The target is an N-acetylmuramoyl-L-alanine amidase family protein from Sporomusa rhizae, possibly a single domain of it. Its binding site is an exposed β-strand flanked by helices and loops, and the binder is a 69-residue miniprotein.

Target sequence: MLGIINQGHAPKGNPDPGAINPITGLRESDITYLLGEEMAGFLRAAGHEIIVIQSDSLTEIVAAANDNDADYFISIHCNSAEDPAAEGFEVYTTPGQTAADPLATAIINQTKAAFPETKFREDWGDNDPDKEANYYVLRNTVCPAVLIECGFISNRKEQTNMQDPAWRTKMTAAWARGVTDWQVAL

Starting binder: MATIDIDRLASAFAAAWRKNPKGLLRVTLNDEEQAERLVRELLKRMGKRIRAETTKVPGGVQVEIEPRP

The two are predicted to dock like this:
């Protein structure tokens, strides 16, 4: 399979670091960079071809997926809130594009298996755990596309997890198992 | 099965960049041959308007591209 892994925001935070923890200065773009490279490493080891892309240009990201006829697209982000207690893991798909729902569910299920103590922010209104939002990169990508919010960079515990290499390895391995489960079920 | 078409990828990046030049672009490909081909094809299309650099990373080869002033 050919997969696209989009690391949210811009390389080295320039011009867009994404969310920034106000106490530690941790940048979302640095975390998405690390997560995306490590997830790609697991998927390449499983026999996938992967384009990992970080760019401030959403059109470049979409073109990488569509012009290469990618089999799947995964965007990696960190959430943020004014309330520092906000926490949890969530996955988004595009409203009305149901082809991505099995991929999102497989990633969520493997992440739950790896992190049973983590809060999962879900919307079971259409009998699956993913949430729906009109993100440009998801709406404009032809293949099954999901966006992962791996946790809240504004939350002290969760930003500490993001900086922990062991947490990142366990998290990205879980996501790669989710992709594999989805692929096998096709 | 989809495979990476470096010529299509370079054309897509050059077209997007012409419409809206941006800061850094990071792309990590599966091997050095893919990465070096991408650099060559981008330099053909964009020439002195970009600087390109390659770095080996675990499991792949990263291309960083930035606009020149």
């Amino acid at each position: 399979m050919l997969g696209i892994i989009n690391q949210g925001h811009a390389p080295k935070g320039n011009p867009d670091p994404g969310a920034i923890n106000p106490i530690t200065g941790l940048r979302e773009s640095d975390i998405t960079y690390l997560l995306g490279e490590e997830m790609a490493g697991f998927l390449r080891a499983a026999g996938h071809e992967i384009i990992v892309i970080q760019s401030d240009s959403l059109t470049e990201i979409v073109a990488a997926a569509n012009d290469n006829d990618a089999d799947y697209f995964i965007s990696i982000h960190c959430n943020s809130a004014e309330d520092p207690a906000a926490e949890g893991f969530e996955v988004y798909t595009t409203p009305g594009q149901t082809a991505a729902d099995p991929l999102a569910t497989a990633i969520i299920n493997q992440t739950k298996a790896a992190f049973p103590e983590t809060k999962f922010r879900e919307d079971w209104g259409d009998n699956d755990p993913d949430k729906e939002a009109n993100y440009y990169v998801l709406r404009n990508t032809v293949c099954p596309a999901v966006l992962i919010e791996c946790g809240f960079i504004s939350n002290r515990k969760e930003q500490t997890n993001m900086q922990d290499p062991a947490w990142r390895t366990k998290m990205t391995a879980a996501w790669a198992r989710g992709v594999t489960d989805w692929q096998v079920a096709l | 099965m989809a495979t990476i078409d470096i010529d299509r990828l370079a054309s897509a990046f050059a077209a997007a960049w012409r419409k809206n030049p941006k800061g850094l672009l990071r792309v990590t490909l599966n091997d050095e041959e893919q990465a070096e081909r991408l650099v060559r094809e981008l330099l053909k299309r964009m020439g002195k308007r970009i600087r390109a650099e390659t770095t080996k990373v675990p499991g792949g080869v990263q291309v960083e591209i930035e606009p020149r002033p």

All structures and binding changes described here are computed, not measured. The binder's first strand pairs with the exposed strand, through backbone hydrogen bonds from binder Arg26 and Thr28 to target Gln54 and Val52. Each variant mutates the best design so far.

The first variant, p.Gln34Met, alters a residue in the binder's second helix that grazes target Glu49. The resulting complex is predicted to hold together less tightly than the starting one, and the mutation is dropped. Methionine lies against target Glu49, perhaps a poor match between a nonpolar side chain and a carboxylate.

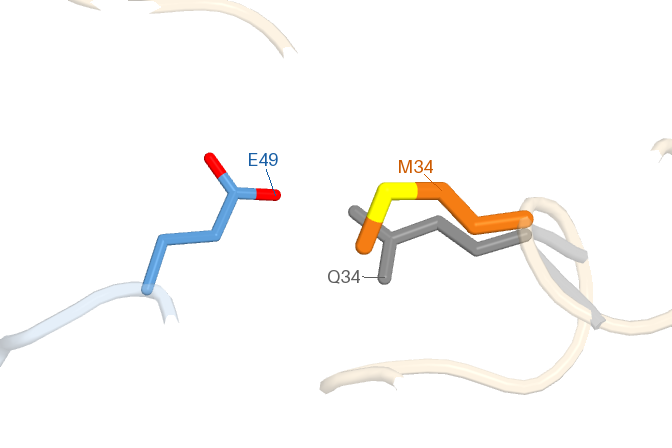
Mutation p.Gln34Met beside target Glu49, with the old side chain gray, the new one orange and the target blue. Dashes in these pictures mark polar contacts in a single prediction; the discussion ignores those that don't recur across predictions.

In the binder's first helix, p.Ala12Ser adds a hydroxyl to a residue that brushes target Ala63 and Asp67. After this mutation, the modelled affinity is about the same, so alanine stays. Serine forms a hydrogen bond to target Asp67, which may merely replace one to water.

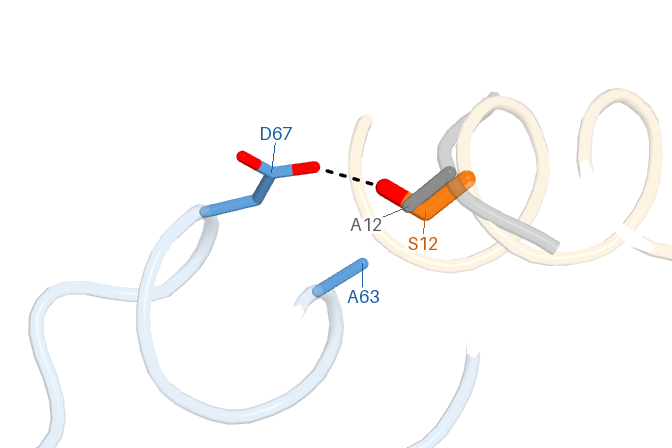
Mutation p.Ala12Ser with target Ala63 and Asp67.

Mutation p.Val27Asp changes a first-strand residue in light contact with target Ile51, Val52 and Ile53. Relative to the best design so far, the variant is expected to bind far worse, and it is discarded. No reliable bound arrangement emerges, probably because a charge is costly to bury against these hydrophobic residues.

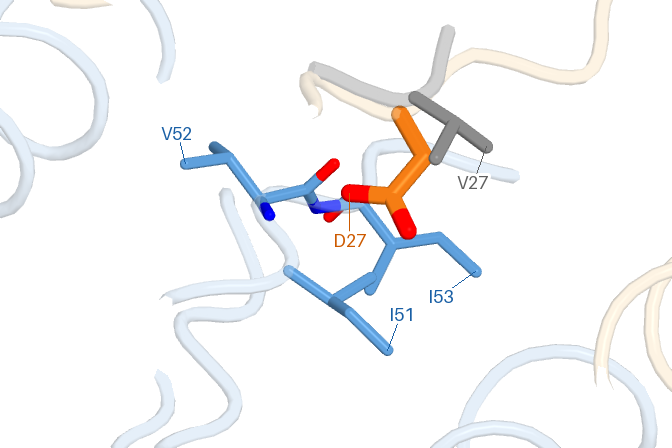
Mutation p.Val27Asp laid onto the earlier design's pose, with target Ile51, Val52 and Ile53.

The next variant is p.Asp5Ser/p.Thr28Asp/p.Val57Asn/p.Glu64Trp. Binder Asp5 bonds through its backbone to target Asn68, and binder Thr28 hydrogen-bonds to target Glu37. Binder Val57 grazes that same glutamate, while binder Glu64 forms a salt bridge with target Lys12. Introducing the set lowers the predicted affinity, and none of it is kept. Binder Ser5 retains the backbone bond, and binder Asn57 bonds to target Glu37. Binder Asp28 gains a salt bridge with target Arg44 but sits near the like-charged target Glu37, and binder Trp64 trades its salt bridge for packing. Repulsion and the lost ion pair may both contribute, but their effects cannot be separated.

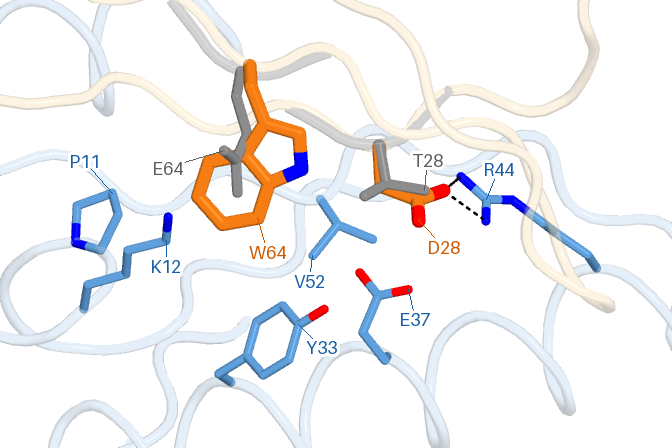
Mutations p.Thr28Asp/p.Glu64Trp with target Lys12, Glu37, Arg44 and Val52.

Mutation p.Asp5Gln changes only the loop residue whose backbone bonds to target Asn68. Carrying it, the binder is improved in computed binding and becomes the best design so far. The backbone bond persists, so the contacts do not explain the gain. Removing a negative charge near target Asp67 and Asp69 may help; if so, the other mutations in the previous variant masked a similar benefit from serine.

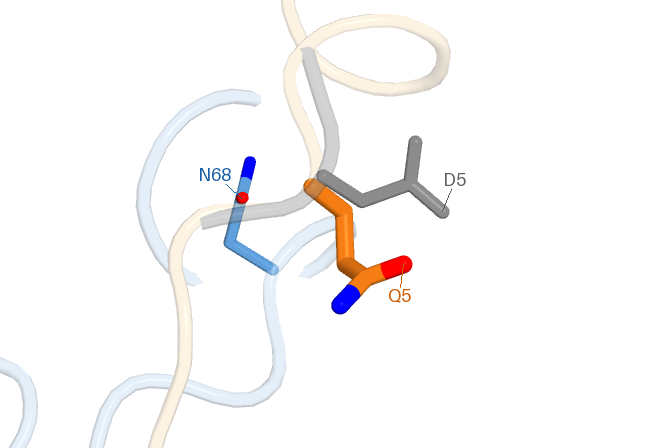
Mutation p.Asp5Gln with target Asn68.

At the same position, still bonded to target Asn68, p.Gln5Glu exchanges an amide for a carboxylate. This is predicted to be detrimental to binding, and glutamine stays. The backbone bond again survives. Because the two side chains are nearly the same shape, charge is the likely cause.

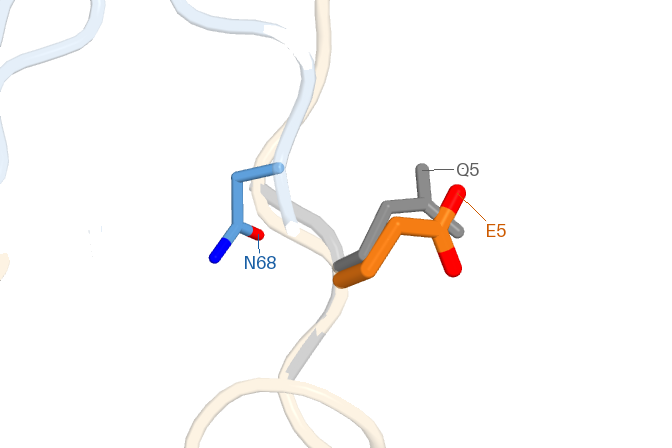
Mutation p.Gln5Glu with target Asn68.

Mutation p.Thr28Ser removes a methyl group from a strand residue that rests against target Glu37 and Val52 and hydrogen-bonds to the glutamate. The modelled complex binds more tightly, and serine is carried forward. It keeps threonine's hydrogen bonds and adds one from its side chain to target Arg44, although binder Gln62 loses its bond to target Glu37. The smaller residue may let the hydroxyl reach both charged partners.

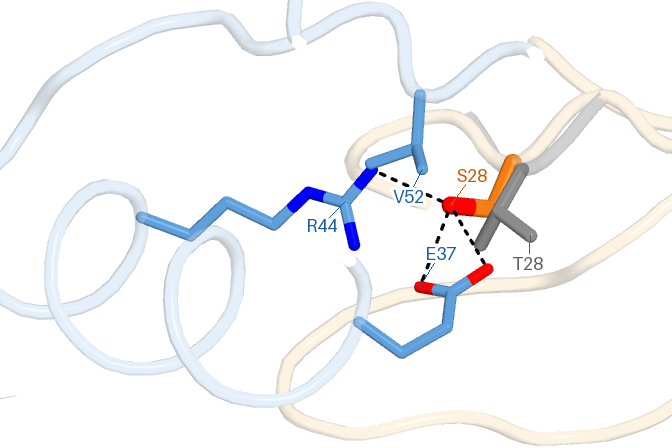
Mutation p.Thr28Ser with target Glu37, Arg44 and Val52.

Variant p.Met1Phe/p.Arg26Leu/p.Ser28Gln/p.Asn30Trp replaces that serine along with three other residues. Binder Met1 touches target Met1, binder Arg26 contacts target Pro11, Tyr33 and Gln54, and binder Asn30 bonds to the target's Arg44 and the backbone of its His48 and Ile50. After these mutations, the predicted affinity is far lower, and the set is rejected. The binder cannot be placed with confidence. Losing several polar side-chain contacts could explain this, but no single mutation can be blamed.

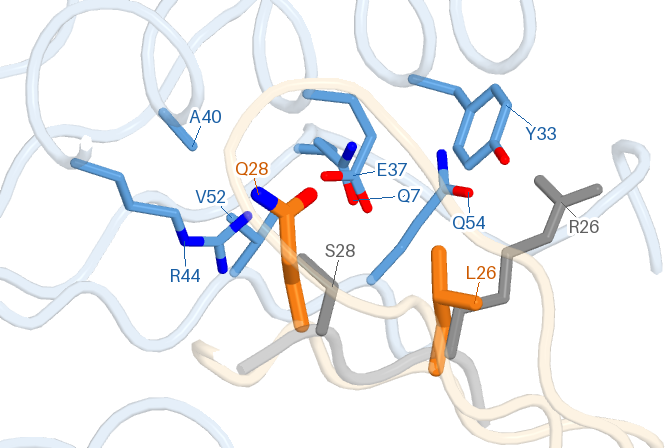
Mutations p.Arg26Leu/p.Ser28Gln laid onto the earlier design's pose, with target Tyr33, Glu37, Arg44 and Gln54.

On its own, p.Ser28Tyr puts an aromatic ring where serine links target Glu37 and Arg44. Relative to the best design so far, it is expected to bind far worse, so serine remains. No dependable complex is found, suggesting that the ring does not fit beside the paired strands.

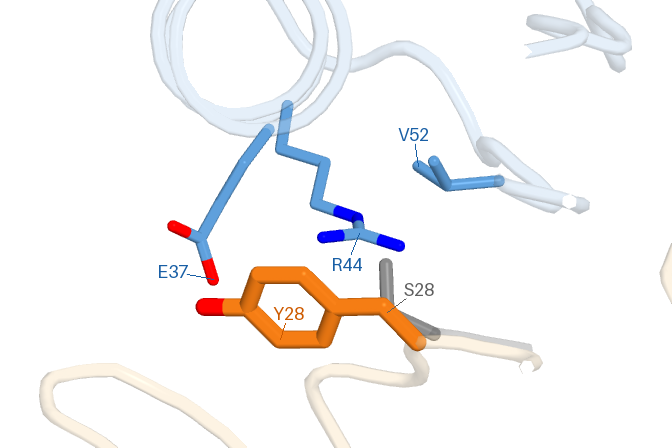
Mutation p.Ser28Tyr with target Glu37, Arg44 and Val52.

Earlier in the binder's first strand, p.Leu25Tyr replaces a residue lying against target Ile53 and Glu60. Introducing it leaves the computed affinity about level, and it is not adopted. Tyrosine meets target Ser55 instead, binder Leu24 gains contact with target Asn14, and binder Arg8 loses its salt bridge to target Asp69. Gains and losses plausibly cancel.

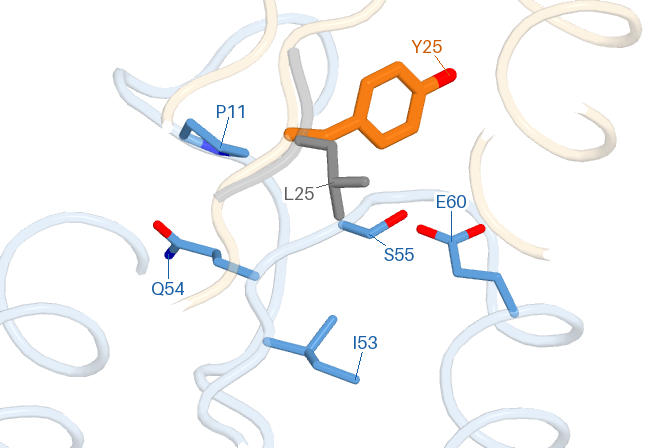
Mutation p.Leu25Tyr with target Ile53, Ser55 and Glu60.

Mutation p.Arg26Gln shortens a strand side chain that leans on target Pro11 and Tyr33 and bonds to target Gln54. Carrying it, the binder is essentially unchanged in predicted binding, and arginine is retained. Glutamine keeps only the contact with target Pro11 and the backbone pairing, while binder Gln62 regains its bond to target Glu37. Arginine's additional contacts therefore seem replaceable.

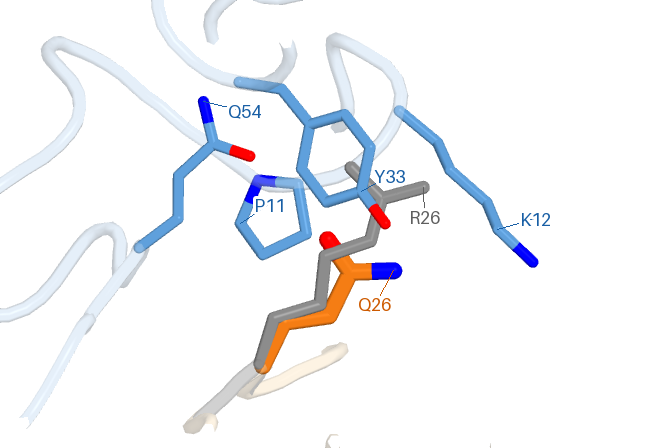
Mutation p.Arg26Gln with target Pro11, Tyr33 and Gln54.

In the binder's first helix, p.Ala16Val enlarges a residue touching target Glu60. It is predicted to be roughly neutral and is left out. Valine keeps that contact, and binder Trp17 gains a hydrogen bond to the same glutamate, apparently with little net benefit.

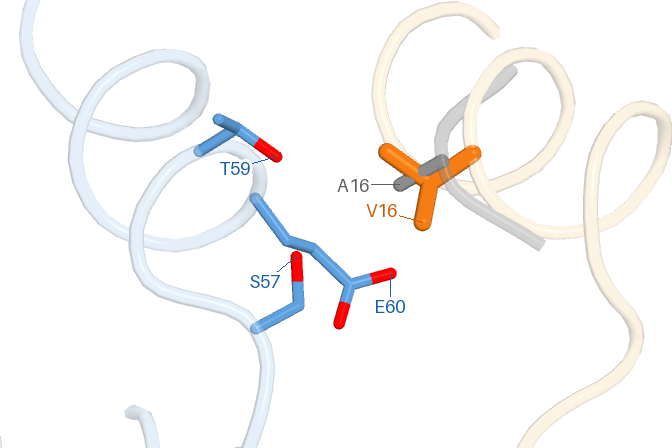
Mutation p.Ala16Val with target Ser57, Thr59 and Glu60.

Mutation p.Ser28Trp substitutes an indole for the hydroxyl bonded to target Glu37 and Arg44. The variant is predicted to bind far less tightly and is discarded. As with tyrosine, no convincing bound structure results, which supports the inference that this position has little room.

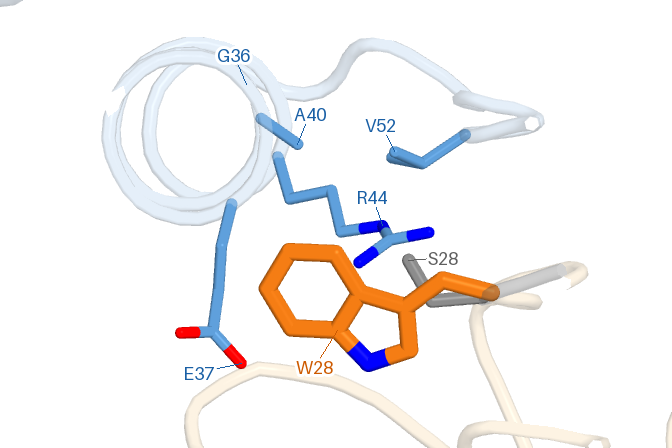
Mutation p.Ser28Trp with target Gly36, Glu37, Ala40 and Arg44.

Variant p.Phe13Ser/p.Leu24Ile/p.Leu25Ile/p.Val27Ile spans the binder's first helix, the following loop and the first strand. Binder Phe13 and Leu25 both contact target Ile53 and Glu60, binder Leu24 meets target Pro11 and Lys12, and binder Val27 skims the target strand. After these mutations, the modelled affinity is higher, and all four are kept. Binder Ser13 hydrogen-bonds to target Glu60, binder Ile24 preserves the loop contacts, binder Ile25 touches target Ser55 and Glu60, and binder Ile27 settles against target Ile53. The strand may take over hydrophobic packing from the helix while the glutamate gains a polar partner, but the credit belongs to the group.

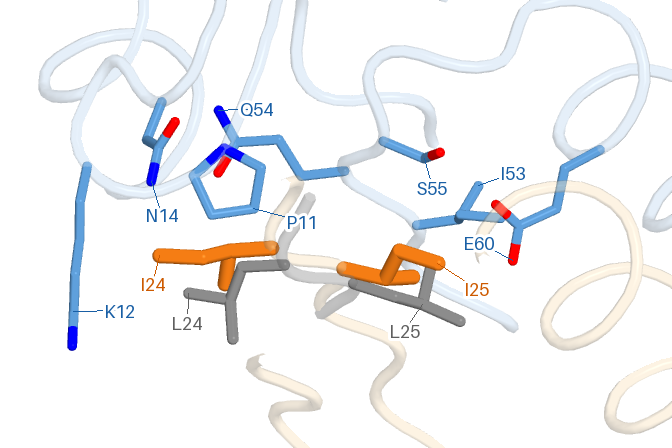
Mutations p.Leu24Ile/p.Leu25Ile with target Pro11, Lys12, Ile53, Ser55 and Glu60.

In p.Ala12Ser/p.Arg26Asn/p.Lys56Pro/p.Gln62Leu, the replaced alanine now touches target Glu60, and the arginine contacts target Pro11, Tyr33 and Gln54. Binder Lys56, in the second strand, has no lasting target contact, and binder Gln62, in the third, bonds to target Tyr33. Relative to the best design so far, this variant is expected to bind about equally, and it is not adopted. Binder Ser12 keeps its contact, binder Asn26 retains target Pro11 and the backbone pairing, binder Pro56 stays unengaged, and binder Leu62 rests on target Tyr33. New backbone bonds from binder Lys22 and Ile24 to target Asn14 may offset the lost side-chain bonds.

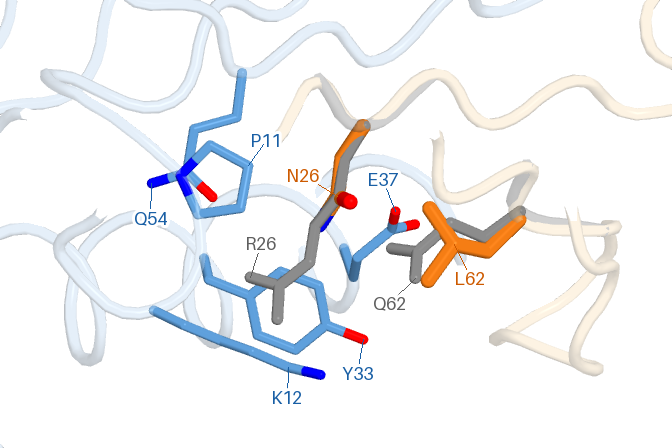
Mutations p.Arg26Asn/p.Gln62Leu with target Pro11, Tyr33 and Gln54.

The best design overall carries p.Asp5Gln/p.Phe13Ser/p.Leu24Ile/p.Leu25Ile/p.Val27Ile/p.Thr28Ser. It is predicted to bind far better than the starting binder, with a confidently modelled interface.

Final binder: MATIQIDRLASASAAAWRKNPKGIIRISLNDEEQAERLVRELLKRMGKRIRAETTKVPGGVQVEIEPRP

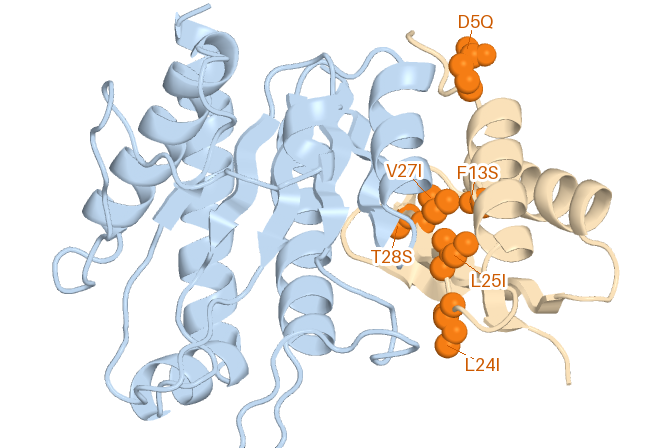
The final complex, with the target pale blue, the binder pale orange and side chains that differ from the start as orange spheres.

The predictions favor a binder that pairs its backbone at positions 26 and 28 with target Gln54 and Val52. Binder position 28 does best with serine, a small polar residue that reaches target Glu37 and Arg44, while position 27 suits a branched hydrophobic residue against target Ile53. Binder Ile4, Leu9 and Leu29 cover target Ile51, binder Asn30 secures the end of the strand with hydrogen bonds, and binder Ser13 bonds to target Glu60, although none of these is tested alone. Neutral glutamine is preferred at binder position 5, whereas positions 12, 16, 25 and 26 tolerate some variation. On the binder, the predictions argue against acidic residues at 5 and 27, aromatic bulk at 28 and methionine at 34.